The target was a winged helix-turn-helix domain-containing protein from Comamonadaceae.

Target sequence: MIAPMQHSVSFLDALGHGMADKRIDILRQIGQGGSISQAARAVGVSYKAAWQALDTLTNLAGAPLVERVVGGVGGGGARLTPAGRQLLEAADAMRQM

Starting nanobody (both chains are numbered sequentially): EVQLVESGGGLVQPGGSLRLSCTTSTSLSSLIEVGWYRQAPGKQRELVASIEDDGRTDYADSMKGRFTISRDNARNTVFLEMNNLTTEDTAVYYCNALRPGRGFSSRDYWGQGTQVTVSS

Structure prediction before any mutation:
Amino acid sequence: MIAPMQHSVSFLDALGHGMADKRIDILRQIGQGGSISQAARAVGVSYKAAWQALDTLTNLAGAPLVERVVGGVGGGGARLTPAGRQLLEAADAMRQM
Amino acid sequence: EVQLVESGGGLVQPGGSLRLSCTTSTSLSSLIEVGWYRQAPGKQRELVASIEDDGRTDYADSMKGRFTISRDNARNTVFLEMNNLTTEDTAVYYCNALRPGRGFSSRDYWGQGTQVTVSS
Repeated sequence: MIAPMQHSVSFLDALGHGMADKRIDILRQIGQGGSISQAARAVGVSYKAAWQALDTLTNLAGAPLVERVVGGVGGGGARLTPAGRQLLEAADAMRQM
Repeated sequence: EVQLVESGGGLVQPGGSLRLSCTTSTSLSSLIEVGWYRQAPGKQRELVASIEDDGRTDYADSMKGRFTISRDNARNTVFLEMNNLTTEDTAVYYCNALRPGRGFSSRDYWGQGTQVTVSS
């Protein structure tokens, strides 16, 4: 796992302005609600786009950011990994700068 | 590999109805999402409706409640019921399935399409 605060800030800079905001918003919504489907609706993107955003973020981070949790009638849940939480903390810090 | 076979297209008069079917070669529960897209001549492919593995549905705004997507897990089939059709609905309709890979990687699979023609 290589998600220290400094790497997270550099990673966020590489994402750019507009699309990075939506991808980070998806991650934030998953942390709050535990559902990729609900996160997609909250951000206003398709479910497919949310999956693609998570794939992009994971590839850029080099570590898993979200874990899928088995089960549930509604298609299973999700939660943030420690790396995912650290990325959100870094993103919130950058917004204050 | 996932194979998708569409059926149910054809010629229909304005105001008419059609039901499209998409049969998948694998269990629907192994797919993240199955959706219907359409492409009219000279236009970009657009989402019509999709249904997620958790049963949630999404519809393009332009469908205005005329279309209903549903699934039958026992038959590995997703349906699109289309009502109050107009000539603007004329297009090739494609089934799409999104299969999960490692992590959050995913792969799209597409059917060959079925023609829907709305004409007097």

Every structure and binding outcome described here was computed, not measured.

The first step put leucine in place of the binder's Ile32 and isoleucine in place of Leu98, which weakened predicted affinity. Ile32, in CDR1, had rested against target Tyr47 and Trp51, and Leu98, in CDR3, against target Lys48. The variant could not be placed reliably, suggesting that side-chain shape mattered at one or both positions.

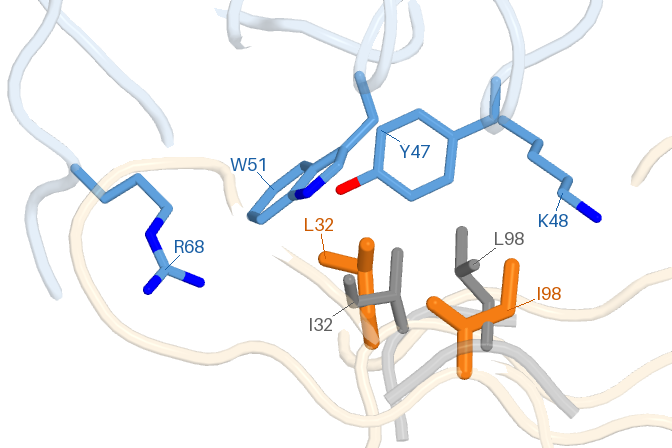
Leucine at 32 and isoleucine at 98 near target Tyr47, Lys48 and Trp51, with old side chains gray, new ones orange and target residues blue. These views use one predicted model apiece and draw its polar contacts as dashes; the text follows the consensus of the predictions, so the two can differ.

Introduced into the incumbent, still the starting design, isoleucine in place of Pro100 and serine in place of Phe104 produced a large loss in predicted binding. Both CDR3 residues had touched target Trp51, and Phe104 had also lain against target Ile36, Leu54, Asp55, Val66 and Arg68. No dependable pose emerged; a small polar serine probably could not cover that largely hydrophobic patch.

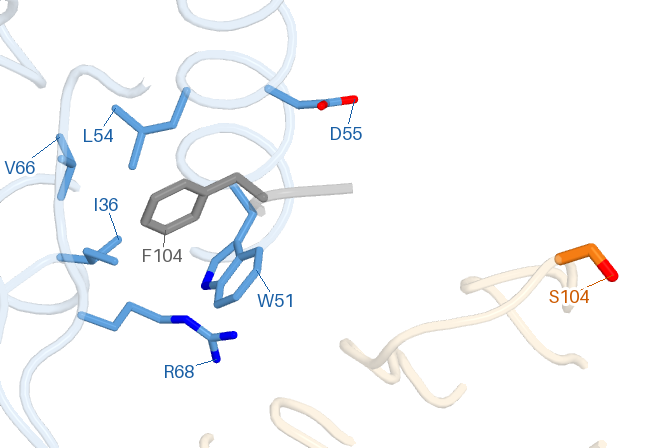
Serine at 104, laid onto the earlier pose, with target Ile36, Trp51, Leu54 and Val66.

Glutamate in place of Asp54, leucine in place of Pro100 and phenylalanine in place of Asp108 seemed to hurt modelled binding badly. Asp54, in CDR2, had only grazed the target, but Asp108, in CDR3, had formed a salt bridge with target Lys48. Phenylalanine cannot supply that charge, although the uncertain pose left the blame unassigned.

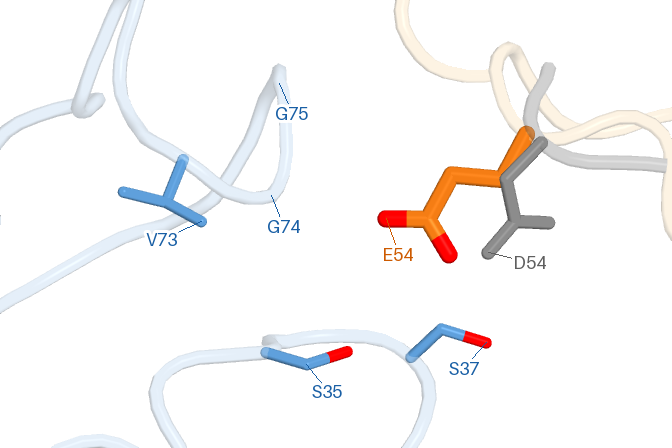
Glutamate at 54 near target Ser37, Gly74 and Gly75.

Swapping in isoleucine in place of Gly103 and valine in place of Phe104 was expected to leave a much weaker binder. Gly103 had brushed target Trp51 and Arg68. The new arrangement was unresolved, but two β-branched residues may have stiffened the loop while offering less reach than the ring.

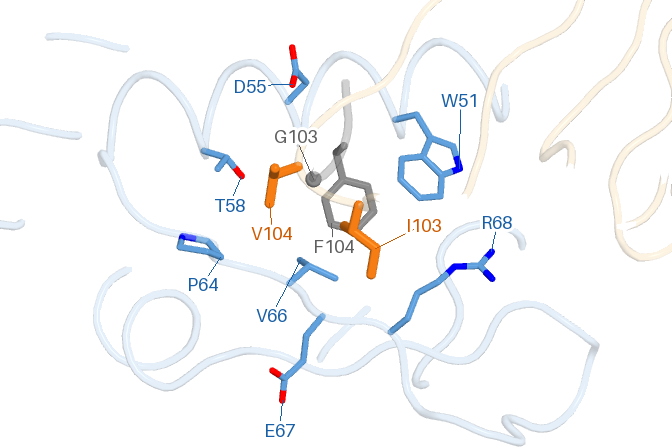
Isoleucine at 103 and valine at 104 near target Trp51, Val66 and Arg68.

Per the model, tyrosine in place of Glu52, threonine in place of Asp54 and asparagine in place of Phe104 probably impaired recognition severely. Glu52, in CDR2, had hydrogen-bonded to target Ser37 and leaned on target Tyr47. A polar contact and the hydrophobic patch were thus disturbed together, and no convincing complex resulted.

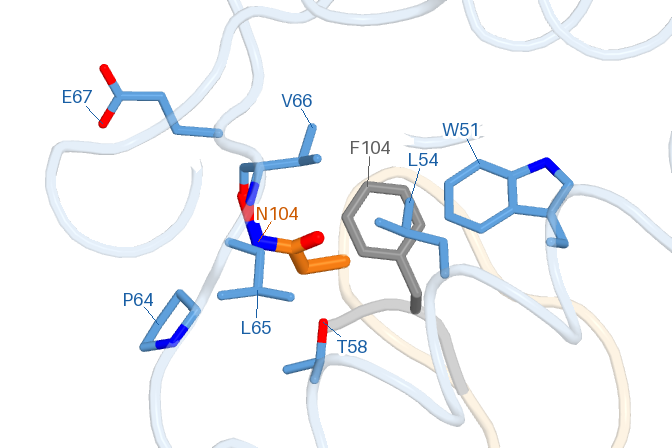
Asparagine at 104 near target Trp51, Leu54 and Val66.

For leucine in place of both Asn96 and Phe104, the computed change in binding was a steep decrease. Asn96, in CDR3, had scarcely reached target Lys48. With the pose again unsettled, one inference was that hydrophobicity at 104 could not replace a broad, flat ring.

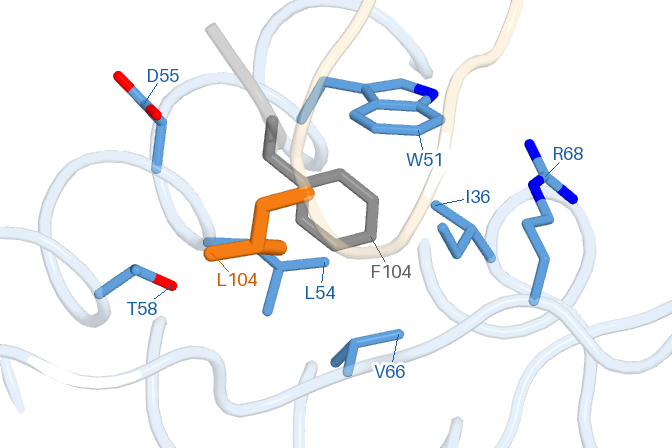
Leucine at 104 near target Ile36, Trp51, Leu54 and Val66.

Tryptophan in place of Arg56, in CDR2, improved predicted affinity and gave a new incumbent. The arginine had lain against target Arg41, bringing two positive charges together. Tryptophan kept that packing, presumably without the repulsion and with an aromatic face suited to a cation. The gain came even though the binder's Ile32 lost contact with target Tyr47.

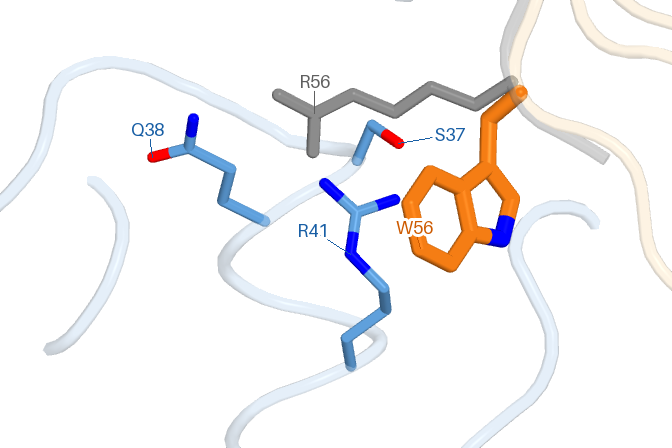
Tryptophan at 56 beside target Ser37, Gln38 and Arg41.

Introduced into this incumbent, phenylalanine in place of Ser29, lysine in place of Asp54 and tyrosine in place of Phe104 produced a heavy loss in computed binding. Ser29, in CDR1, had made no lasting contact, while Asp54 had by now hydrogen-bonded to target Ser37. No pose could be trusted; lysine may have disrupted that bond, or tyrosine's hydroxyl may have suited the hydrophobic patch poorly.

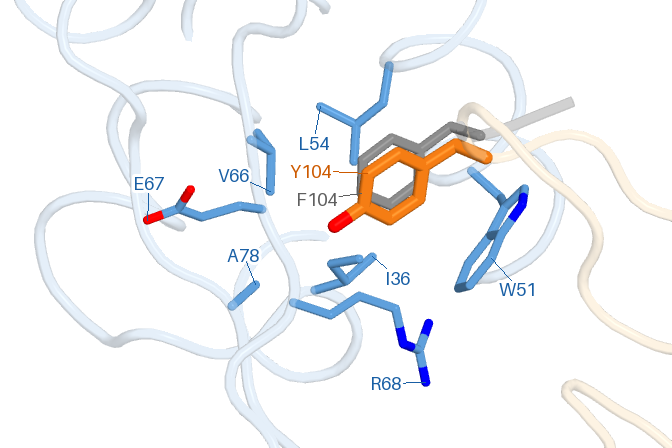
Tyrosine at 104 near target Ile36, Trp51, Val66 and Arg68.

Proline in place of Glu52, asparagine in place of Gly103 and tyrosine in place of Phe104 appeared very harmful to predicted binding. The variant found no definite position. Proline's side chain could not have reproduced the hydrogen bond to target Ser37, so tyrosine could not be judged separately.

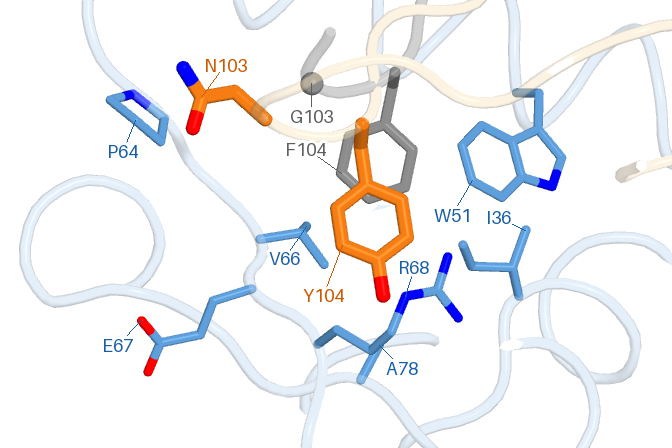
Asparagine at 103 and tyrosine at 104 near target Trp51, Val66 and Arg68.

Swapping in tyrosine in place of Glu33, glycine in place of Glu52 and isoleucine in place of Pro100 left a far weaker binder in the prediction. Both glutamates, the former in CDR1, had packed against target Tyr47. The pose became unreliable despite the retention of Phe104, implying that this ring was insufficient by itself.

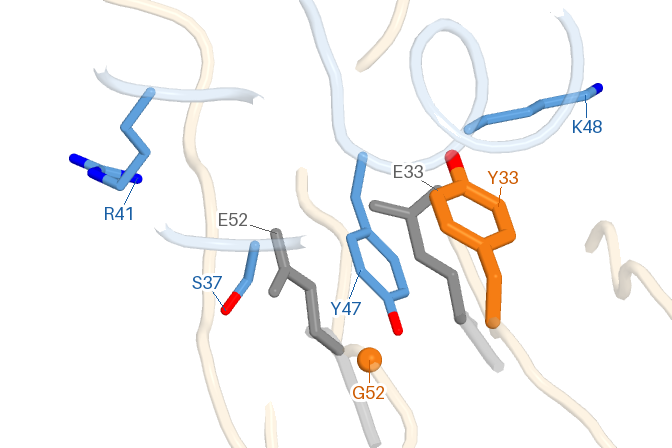
Tyrosine at 33 and glycine at 52 near target Ser37 and Tyr47.

According to the model, glutamate in place of Ser105 and leucine in place of Ser106 probably enhanced recognition greatly, and both CDR3 mutations were carried forward. Ser106 had made no persistent contact, whereas leucine lay against target Lys48 and Trp51, and the binder's Ile32 regained target Tyr47. Glu105 merely skimmed target Asp55. Leucine's nonpolar packing was therefore the likelier cause, though it was not tested alone.

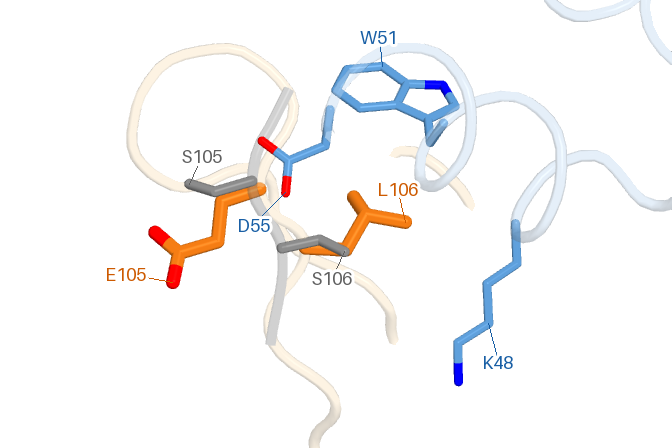
Glutamate at 105 and leucine at 106 with target Lys48, Trp51 and Asp55.

With glutamine in place of Glu52, leucine in place of Phe104 and asparagine in place of Leu106, predicted binding decreased sharply. The pose shifted, and Gln52 bonded to target Arg41 instead of Ser37. Leu104 no longer covered target Ile36 or Leu54, Asn106 lost target Lys48, and the binder's Ile32 and Pro100 left target Trp51. New hydrogen bonds from the binder's Glu33 to the target backbone apparently did not compensate.

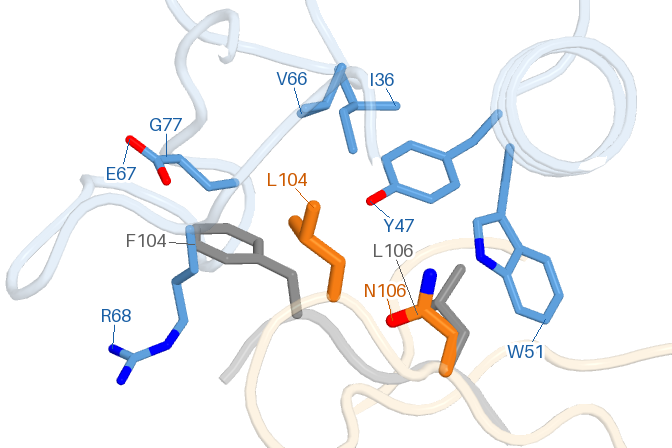
Leucine at 104 and asparagine at 106 near target Trp51, Val66 and Arg68, with the old binder laid onto the new pose.

Glycine in place of Asp54, isoleucine in place of Pro100 and glycine in place of Phe104 greatly weakened predicted affinity. Ile100 still met target Trp51, but Gly104 made no stable contact and the binder's Leu106 slipped from target Lys48 to Gln52. The uncovered hydrophobic patch probably outweighed a new salt bridge between the binder's Asp53 and target Arg68.

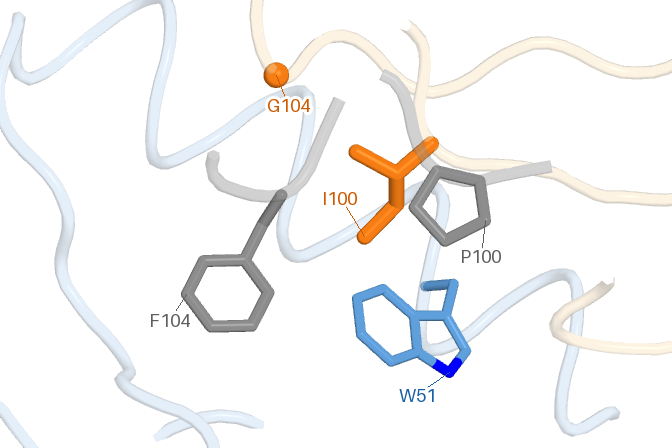
Isoleucine at 100 and glycine at 104 with target Trp51, the old binder laid onto the new pose.

Introduced together, asparagine in place of Glu52, glycine in place of Asp54 and arginine in place of Glu105 produced a gain in predicted binding, and all entered the incumbent. Asn52 kept the contacts with target Ser37 and Tyr47 and added a hydrogen bond to the backbone of target Gly74, as an amide that both donates and accepts can. The binder's Trp56 spread onto target Ser37 and Gln38, and its Thr57 backbone bonded to target Arg41. Gly54 and Arg105 stayed peripheral. CDR2 seemed to have settled closer, but no single mutation could be credited.

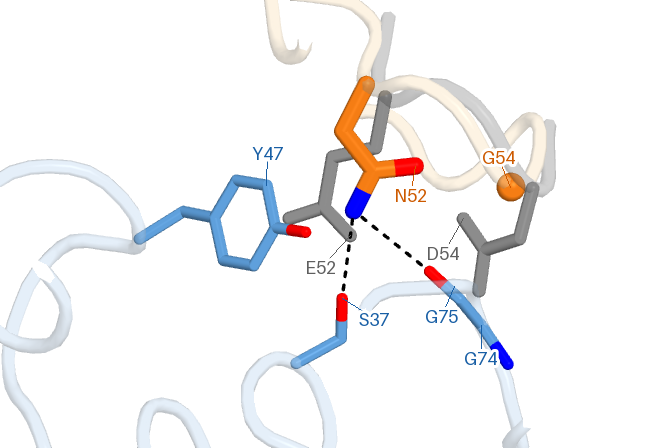
Asparagine at 52 and glycine at 54 with target Ser37, Tyr47, Gly74 and Gly75.

Leucine in place of Ile32, aspartate in place of Trp56 and isoleucine in place of Phe104 seemed to damage modelled binding severely. Trp56 had spanned target Ser37, Gln38, Arg41, Val73 and Gly74. Removing both large rings probably cost too much buried surface, and no credible pose remained.

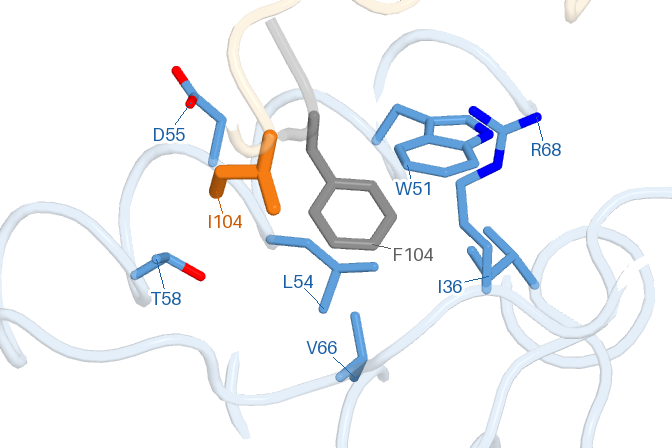
Isoleucine at 104 near target Ile36, Trp51, Leu54 and Val66.

Swapping in aspartate in place of Gly54 and proline in place of Leu106 was predicted to leave a much poorer binder. Asp54 gained hydrogen bonds to target Ser37 and the Gly76 backbone, but Pro106 exchanged target Lys48 and Trp51 for Gln52. The binder's Asp58 also lost its salt bridge with target Arg41, and its Ile32 left target Tyr47. The added hydrogen bonds apparently could not repay these losses.

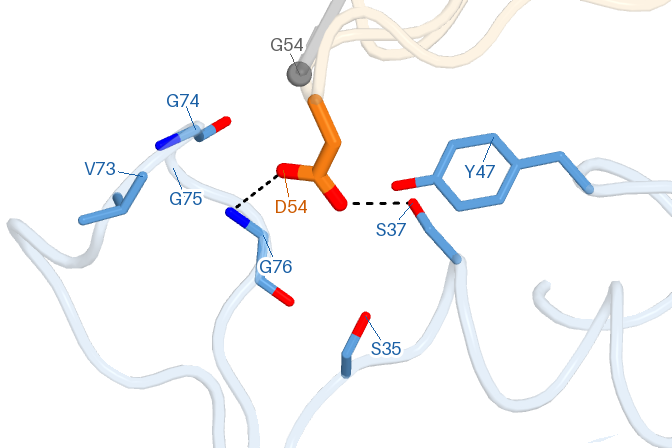
Aspartate at 54 with target Ser37, Gly74 and Gly76.

In the model, leucine in place of Ile32 and isoleucine in place of Gly54 probably impaired recognition substantially. Leu32 preserved the packing against target Tyr47 and Trp51, and Ile54 hardly touched the target. Nearby, however, the binder's Glu33, Asn52 and Thr57 lost their respective packing on target Tyr47 and bonds to target Ser37 and Arg41. Either mutation may have subtly displaced the loops.

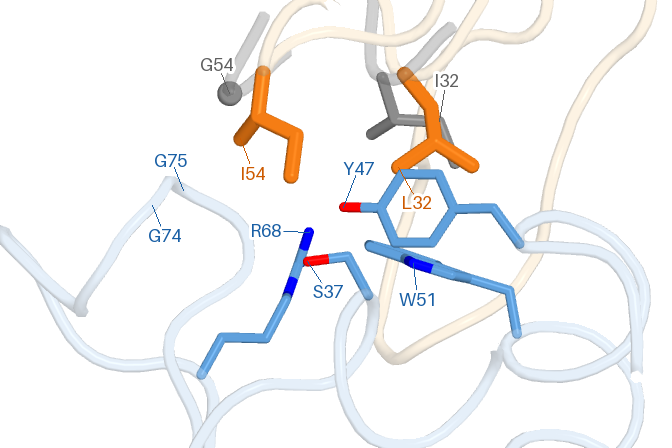
Leucine at 32 and isoleucine at 54 with target Ser37, Tyr47, Trp51 and Gly74.

For tyrosine in place of Asp53, lysine in place of Pro100 and phenylalanine in place of Leu106, the predicted change was a large decrease in binding. Asp53, in CDR2, had hydrogen-bonded to and packed against target Tyr47, whereas tyrosine made no sustained contact. Lys100 and Phe106 still reached target Trp51, but the pose moved and the binder's Asp58 parted from target Arg41, suggesting that CDR2 had lost its register.

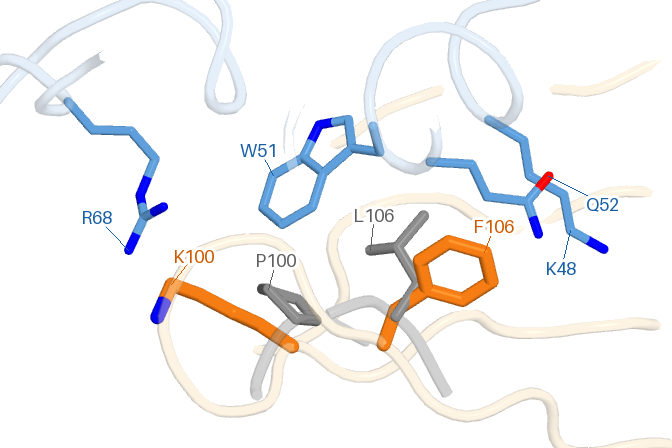
Lysine at 100 and phenylalanine at 106 with target Lys48, Trp51 and Gln52.

Leucine in place of Gly54, asparagine in place of Trp56 and tryptophan in place of Leu106 markedly weakened computed affinity. Asn56 offered a hydrogen bond to target Ser37 instead of broad packing, and the binder's Thr57 and Asp58 both released target Arg41. These losses seemingly exceeded the benefit of Leu54 meeting target Gly76, Trp106 extending to target Gln52, and the binder's Arg105 pairing with target Asp55.

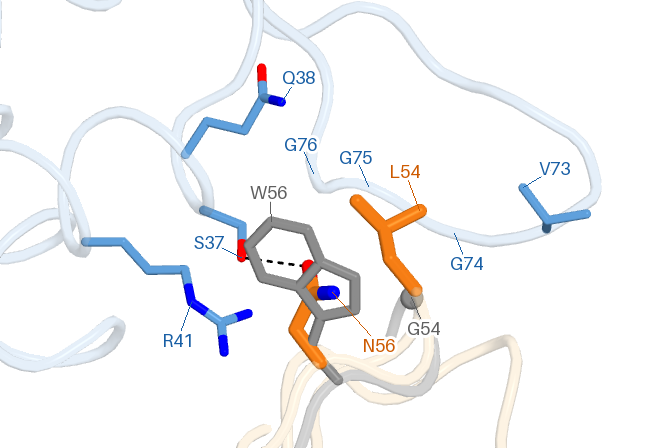
Leucine at 54 and asparagine at 56 with target Ser37, Arg41 and Gly76.

The best design overall carried Asn52, Gly54, Trp56, Arg105 and Leu106. It had a confidently modelled interface and was predicted to bind far better than the starting nanobody.

Its sequence was: EVQLVESGGGLVQPGGSLRLSCTTSTSLSSLIEVGWYRQAPGKQRELVASINDGGWTDYADSMKGRFTISRDNARNTVFLEMNNLTTEDTAVYYCNALRPGRGFRLRDYWGQGTQVTVSS

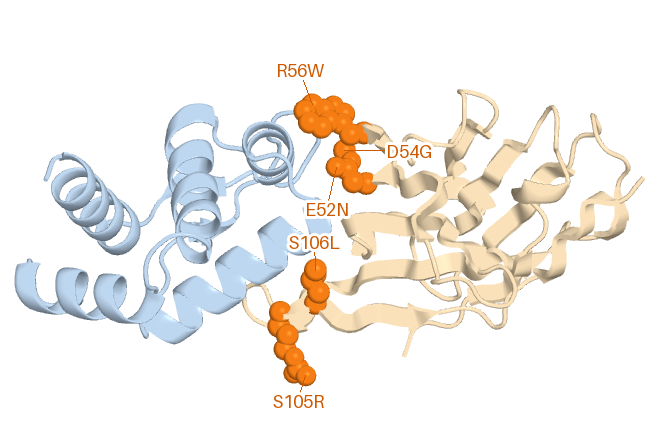
The whole final complex, with the target pale blue, the binder pale orange and side chains that differ from the start as orange spheres.

The predictions favored a binder that held two neighboring surfaces. On the first, they favored phenylalanine at 104 over target Ile36, Trp51, Leu54 and Val66; every replacement fared much worse, although always alongside other mutations. Nonpolar Ile32, Pro100 and Leu106 surrounded target Trp51, while Leu98, Leu106 and an acidic residue at 108 engaged target Lys48. Larger rings at 106 added contact without rescuing their variants.

On the second surface, the predictions favored a neutral aromatic at 56 against target Arg41, the only benefit isolated by a single mutation, supported by the binder's Thr57 backbone and acidic Asp58. They also favored short polar residues at 52 and 53 for target Ser37, Tyr47 and Gly74, with Glu33 against the same tyrosine and, more tentatively, glycine at 54. They argued against a positive charge at 56, against shrinking either aromatic anchor, and against trading broad nonpolar packing for scattered polar contacts.